A minibinder against ribonuclease H from Bacillota

The binder covers a patch of ribonuclease H formed by two strands, the turn between them, a neighbouring loop and residues near the N-terminus. This surface offers both hydrophobic side chains and backbone groups free to make hydrogen bonds.

Target sequence: MKKVEIYTDGACRGNGKENTIGAFGIILMYNGIQKEIKKAFRNTTNNIMELTAVIHALSMLKEPCKVKLYSDSAYVVNAVNQKWLENWQKNGWKNSSKEPVKNKELWENLIKLLKYHDVEFIKVKGHSDNQYNNRCDKLANEAMDELINSNFND

Starting binder, 70 residues: METTKYIEFKGKRFKIIVEVDENGIITSISHALVFADGKEDPNELAKAPKEFKKLNKEQGDEFKEFIFLI

Predicted starting complex, target first:
């Protein structure tokens, strides 16, 4: 299996409100060669951007890979590393309050990718010394700025 | 498709920018000097070291491998 490193970061401005803007930044790395991706979205949340970034990055890989995935998202990393995904599959997708888990369809997409690839999730501290996660943050902010500037297209 | 690789050369950090087509053929190579604060030389007039103007077959194959992977 090819060994790939992936760095992701998601961001949102006005999180939890109407007319929010969010984005993700991704770095795919293979043998020191990098590809950067950024994309902005309207009407989203931080957690949706963090999760969508991981799904998008893993979906780009055209064959099964051994992946180290670096994220500062407790939402995503804990769901995988603390077995929340496994427990949700067993309990009918209910959270601790017995309510439906948010973003179930995105989580199901991630589960399929985690069956296809061998993925290790590595938690990165926010504002860390990790230059690649810092670059992903910059990419996400650039994508949001570009989307905001395009709002004068009429 | 644009790809990048960072390398250290004579105590300086360079960002190597490689354009690769859908067949894995390198169509251009350029570079930027990366400063300690993470700023890049916005002026592409900085001369590339000779070592960065050509890739050997093995290096070219690595870029092709990556393009076909993603």
């Amino acid at each position: 299996m090819k060994k790939v490193e992936i760095y992701t970061d998601g961001a949102c401005r006005g999180n939890g409100k109407e007319n929010t803007i969010g984005a993700f930044g991704i770095i795919l790395m293979y043998n020191g060669i990098q590809k950067e991706i950024k994309k902005a979205f309207r009407n989203t949340t931080n957690n949706i951007m963090e999760l969508t970034a991981v799904i998008h990055a893993l979906s780009m890989l055209k064959e099964p890979c051994k992946v180290k995935l670096y994220s500062d998202s407790a939402y995503v990393v804990n769901a995988v590393n603390q077995k929340w995904l496994e427990n949700w599959q067993k309990n009918g997708w209910k959270n601790s309050s017995k309510e439906p888990v948010k973003n179930k369809e995105l989580w199901e997409n991630l589960i399929k990718l985690l069956k296809y690839h061998d993925v290790e999730f590595i938690k990165v501290k926010g504002h860390s010394d990790n230059q690649y996660n810092n670059r992903c943050d910059k990419l996400a902010n650039e994508a949001m700025d570009e989307l905001i500037n395009s709002n004068f297209n009429d | 498709m644009e790809t990048t690789k960072y390398i250290e050369f004579k105590g300086k950090r360079f960002k190597i920018i490689v354009e690769v087509d859908e067949n894995g053929i390198i169509t251009s190579i350029s570079h930027a000097l990366v400063f300690a604060d993470g700023k890049e030389d916005p002026n592409e007039l900085a001369k590339a070291p000779k070592e960065f103007k050509k890739l050997n077959k093995e290096q070219g194959d690595e870029f092709k491998e990556f393009i076909f992977l993603i």

All structures and binding effects here are computed rather than measured. Each candidate is built on and compared with the current lead, initially the starting binder. Mutations are always in the binder, and target residues are marked as such.

What happens to binding with I70V? The terminal I70 rests against target K35.

Prediction: Binding probably deteriorates. V70 meets target L28 instead and makes a backbone hydrogen bond to target K62, while binder E2 loses its bond to target K35 and binder L69 leaves target C65. The shorter side chain may shift the binder's tail unfavourably.

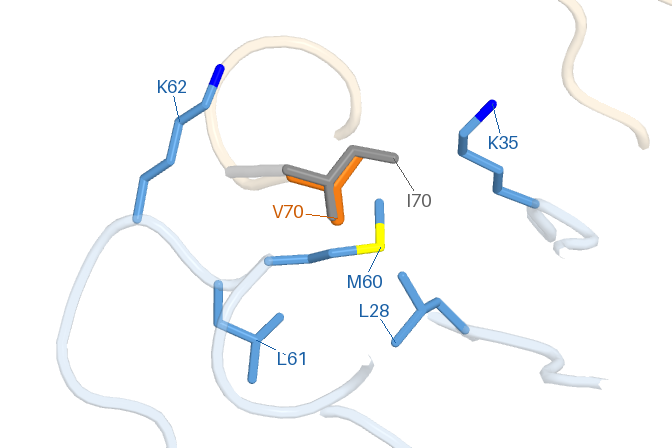
I70V near target L28, K35 and K62, with the old side chain gray, the new one orange and target residues blue. Only one of the repeated predictions is pictured each time, with dashes for its possible hydrogen bonds; the discussion ignores those that don't recur across predictions.

Does K5S make the binder stick better? K5, in the first strand, lies against target G32 and I33.

Prediction: No, binding is expected to be far worse. No reliable bound arrangement emerges. Serine may be too short to cover the target's turn as lysine does.

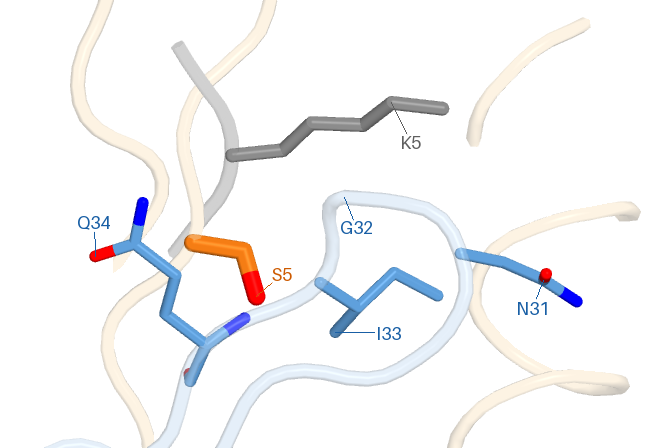
K5S superimposed on the lead's pose, beside target N31, G32, I33 and Q34.

Is binding lost with E2R+R13K+E62D? In the first strand, E2 makes a backbone hydrogen bond to target K35. R13, in the second, grazes target Q131, and the helix residue E62 grazes target Y30, N31 and I33.

Prediction: Yes, modelled binding declines sharply. The binder cannot be placed with confidence, and the damage cannot be assigned to any one mutation.

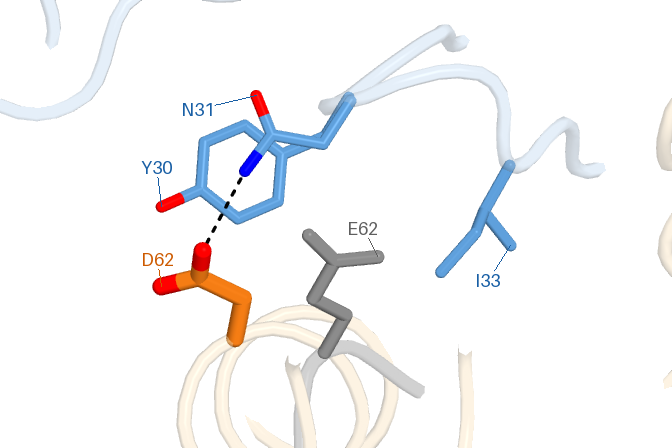
E62D beside target Y30, N31 and I33.

Is K5T expected to increase affinity? It replaces the lysine lying over target G32 and I33.

Prediction: No; a large decrease is expected, with no dependable pose. Threonine generally suits strands, so the missing ingredient may be lysine's reach or charge.

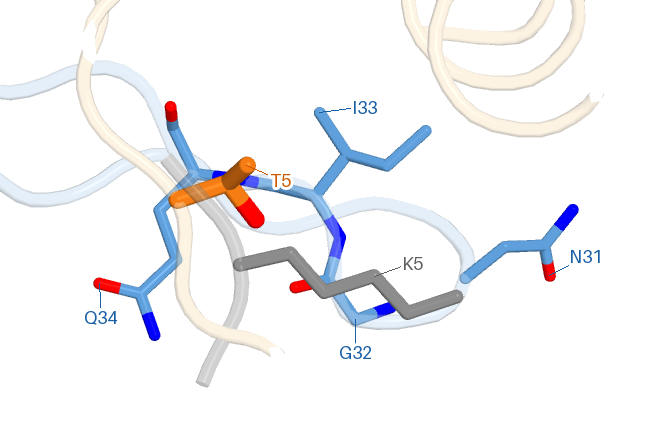
K5T superimposed on the lead's pose, beside target N31, G32, I33 and Q34.

Is F63Y affinity-enhancing, affinity-reducing or affinity-neutral? F63, in the helix, presses on target I33.

Prediction: Strongly affinity-reducing. The binder's placement becomes uncertain. Tyrosine adds only a hydroxyl, which may be hard to accommodate in hydrophobic surroundings.

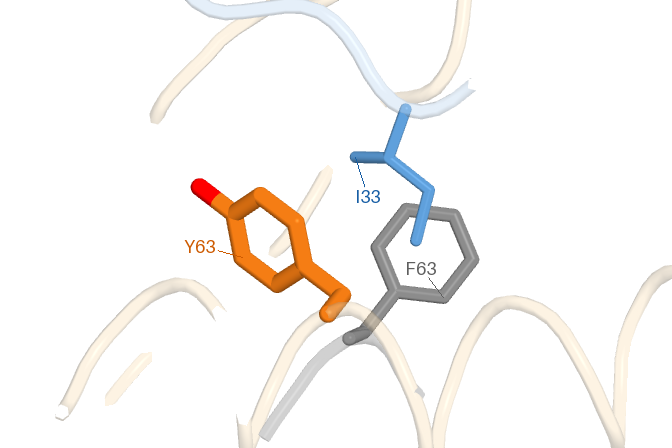
F63Y beside target I33.

How does binding respond to L69R? At the helix's end, L69 nestles among target K2, L61, E63 and C65, and its backbone bonds to that of target K62.

Prediction: Binding probably deteriorates severely. No convincing complex forms, plausibly because a long, charged arginine fits poorly where leucine is sheltered.

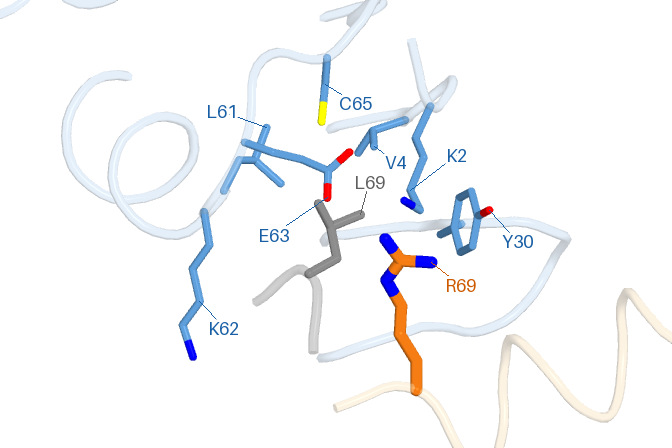
L69R superimposed on the lead's pose, among target K2, L61, K62, E63 and C65.

Would T3I help the binder stick? T3, in the first strand, contacts target I33.

Prediction: Yes, it improves computed binding. I3 touches both I33 and K35 of the target, although binder E2 loses its backbone bond to the latter. The larger hydrophobic side chain probably suits the target's isoleucine and the hydrocarbon stem of its lysine. This candidate becomes the current lead.

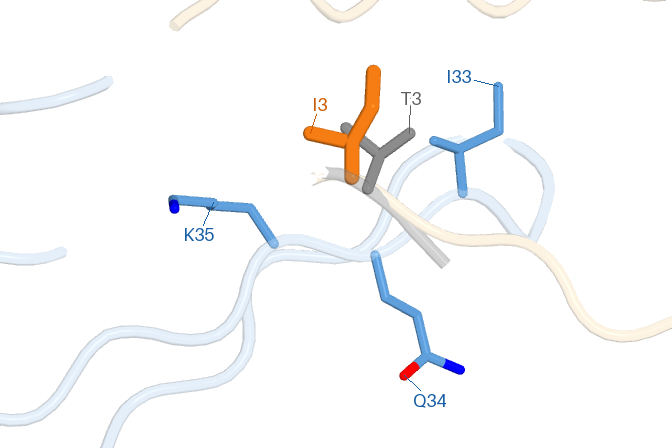
T3I beside target I33, Q34 and K35.

Does K5N+F63M+I70Q cost binding? K5 covers target G32 and I33, F63 meets target I33, and I70 meets target K35.

Prediction: Yes, a steep decline is expected, and no trustworthy pose remains. Three contacting side chains change together, so their shares are unknown, though each position has already been sensitive to a single mutation.

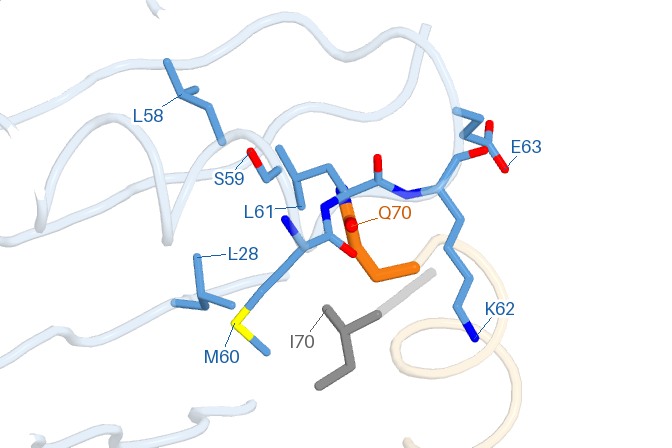
I70Q superimposed on the lead's pose, near target L28, M60, L61 and K62.

Should R13H+F68I+L69V raise affinity? R13 has no lasting target contact, and the helix residue F68 brushes target K62. L69 now touches target K2, Y30, L61, E63 and C65.

Prediction: No; a large decrease is expected. V69 keeps target K2 and Y30 and the backbone bond to target K62, but loses the rest. H13 and I68 remain peripheral. Elsewhere, contacts shift, with binder K5 leaving target G32 and binder F66 leaving target L28. Valine's shorter reach is a plausible cause, though it is not tested alone.

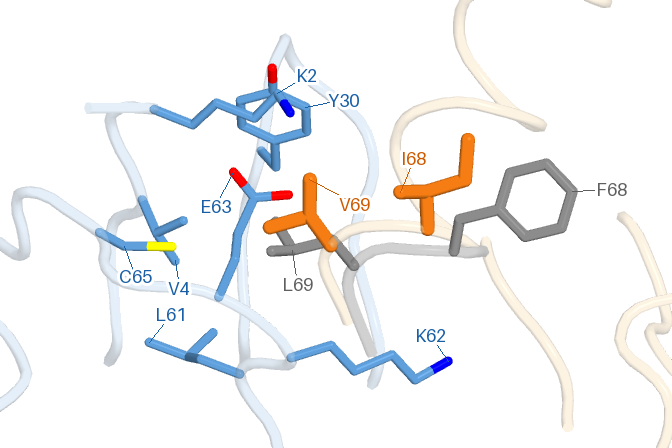
L69V and F68I near target K2, Y30, L61, K62, E63 and C65.

Does R13P+E65R+F68A enhance affinity, reduce it or leave it level? R13 makes no steady contact, E65 in the helix hydrogen-bonds to target Y30, and F68 skims target K62.

Prediction: Roughly affinity-neutral, so the lead stands. R65 only grazes target Y30, and P13 and A68 engage no more than before. Binder I70 gains target L28 and M60, while binder K5 loses target G32. The hydrogen bond seems dispensable, unless other changes offset its loss.

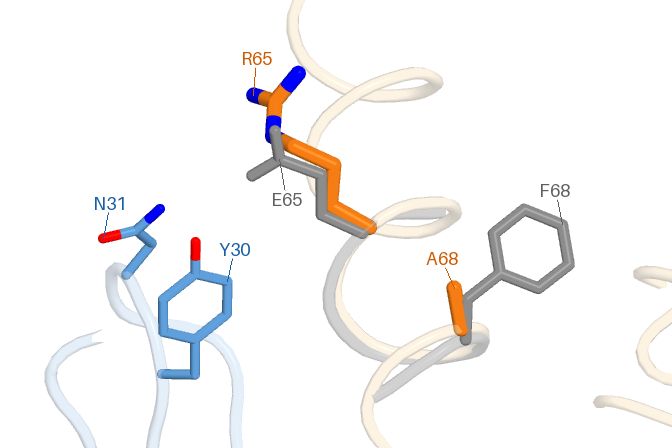
E65R and F68A, with target Y30 and N31.

What happens when the binder carries I3L+D61K? I3 lies against target I33 and K35, while D61, in the helix, has no persistent target contact.

Prediction: Binding probably improves, and both mutations are carried forward. L3 keeps the same partners and K61 gains none. Binder K5 now hydrogen-bonds to the backbone of target N31, and binder E62 settles against that same residue. The fit at the turn may be closer, but either mutation could be responsible.

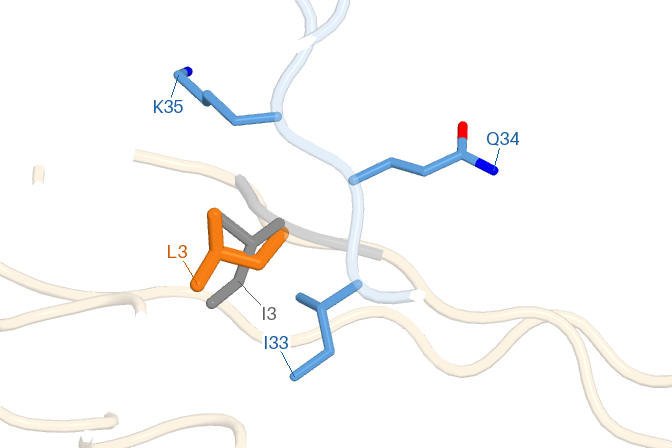
I3L beside target I33, Q34 and K35.

Does the binder hold on better with N56I+F68K? Both sit in the helix, where N56 has no stable target contact and F68 lightly touches target K62.

Prediction: Yes, modelled binding improves, making this the current lead. I56 stays off the target and K68 only brushes target K62, so the contacts do not explain the gain.

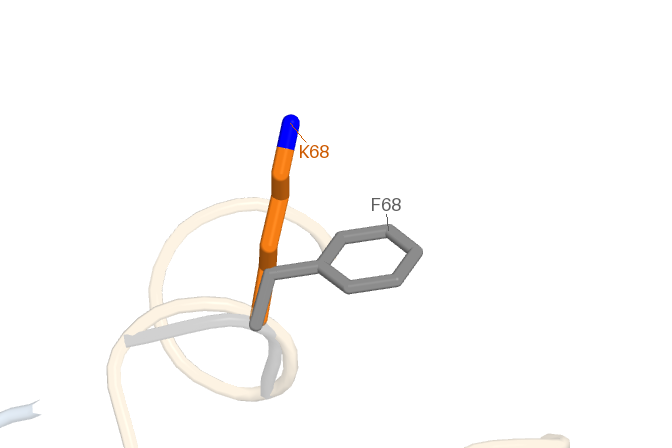
F68K, with no target residue near enough to draw.

Is binding lost with L3Q? L3 spans target I33 and K35.

Prediction: Yes, computed binding falls steeply. Q3 merely grazes target I33 and Q34, and binder E62 loses a hydrogen bond to target N31. Together with the gain from T3I, this suggests that position 3 needs hydrophobic bulk.

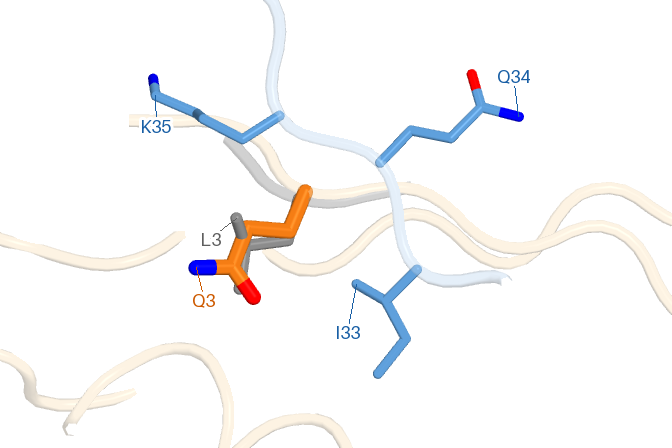
L3Q beside target I33, Q34 and K35.

Is E62H+F66W expected to increase affinity? E62 touches and hydrogen-bonds to target N31. F66, in the helix, lies across target L28, Y30, I33, Q34 and K35.

Prediction: No; a decrease is expected. H62 preserves both interactions. W66 gains target V4, M29 and L61 and a hydrogen bond to the backbone of target I33, but gives up target Q34 and K35. Tryptophan may be too bulky despite its new contacts, although histidine could also contribute.

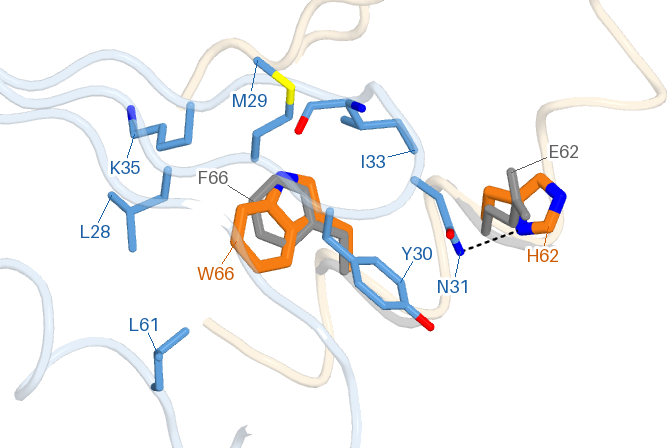
F66W and E62H among target L28, M29, Y30, N31, I33 and L61.

Which describes E62Q+L69Q+I70V: affinity-enhancing, affinity-reducing or affinity-neutral? E62 bonds to target N31, L69 sits among target K2, L61, E63 and C65, and I70 meets target K35.

Prediction: Strongly affinity-reducing. Q62 loses its bond, and V70 moves to target L28. Q69 hydrogen-bonds to target K2 and retains the backbone bond to target K62, but leaves its other partners. Binder K5 and E65 lose hydrogen bonds too. Poorer hydrophobic packing at position 69 is probably one of several costs.

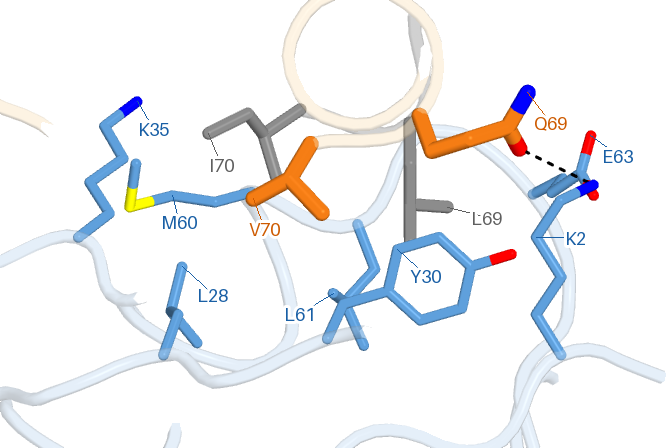
L69Q and I70V near target K2, L28, K35, L61 and E63.

What does K5A+K68A do to binding? K5 covers target G32 and I33 and bonds to the backbone of target N31, whereas K68 just brushes target K62.

Prediction: Binding probably deteriorates greatly. A5 retains only target I33, binder E62 loses its bond to target N31, and A68 stays marginal. Position 5 is the likelier cause, given the serine and threonine results.

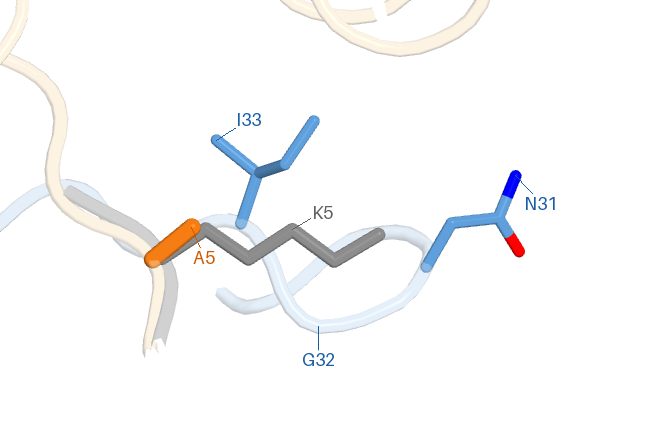
K5A beside target N31, G32 and I33.

Does D41I+G60L+E62D make the binder stick better? D41, in the fourth strand, and G60, in the helix, lack steady target contacts. E62 rests on target N31 and hydrogen-bonds to it.

Prediction: Yes, better binding is expected, and this becomes the current lead. D62 keeps both interactions, while I41 and L60 add none, so the contacts leave the gain unexplained. E62D also appears in the much poorer E2R+R13K+E62D, suggesting that its companions or the background make the difference.

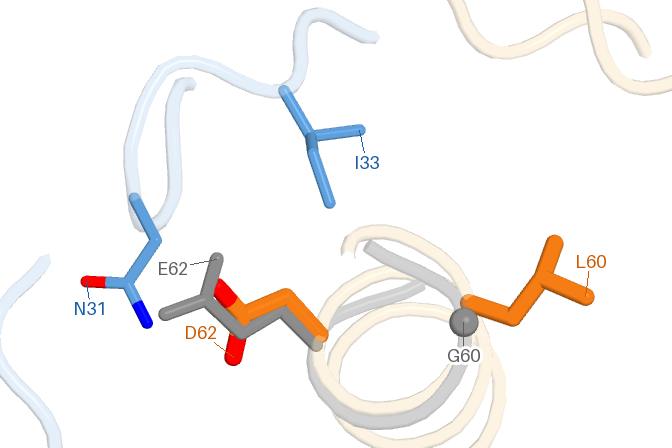
E62D and G60L, with target N31 and I33.

Does binding suffer with E2K+F66V? E2 now only skims target Q34 and K35, while F66 covers target L28, Y30, I33, Q34 and K35.

Prediction: Yes, modelled binding declines. Binder K2 remains marginal, and V66 reaches only target Y30 and I33. Binder I70 picks up target L28 and M60, apparently without making up for the missing ring. The charge reversal at position 2 may also matter.

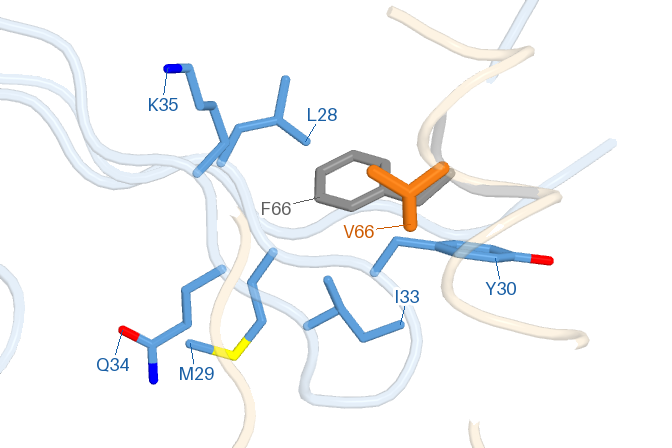
F66V beside target L28, Y30, I33, Q34 and K35.

The best design overall carries T3L+D41I+N56I+G60L+D61K+E62D+F68K. It is predicted to bind far better than the starting binder, with a confidently modelled interface.

Final sequence: MELTKYIEFKGKRFKIIVEVDENGIITSISHALVFADGKEIPNELAKAPKEFKKLIKEQLKDFKEFIKLI

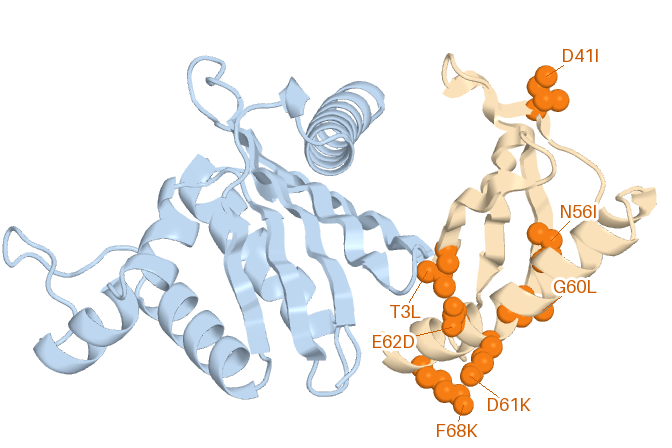
The final complex, with the target pale blue, the binder pale orange and side chains that differ from the start as orange spheres.

The predictions favor a binder that grips this target with a strand and a helix. In the strand, T4 pairs backbone to backbone with target Q34, and M1 rests on target K35. Position 3 does best with leucine or isoleucine over target I33 and K35, and position 5 with lysine reaching across the turn to target N31.

In the helix, the predictions favor phenylalanine at 63 against target I33, phenylalanine at 66 across both target strands, and leucine at 69 beside target L61 and C65, followed by isoleucine at 70. Aspartate or glutamate at 62 can hydrogen-bond to target N31. Positions 13, 65 and 68 appear more tolerant, and the mutations at 41, 56, 60 and 61 accompany predicted gains without being tested separately.

The predictions argue against polar residues at 3, shorter ones at 5, tyrosine at 63, arginine at 69 and valine at 70. Less certainly, because the evidence comes from combined mutations, they also discourage tryptophan or valine at 66 and valine or glutamine at 69.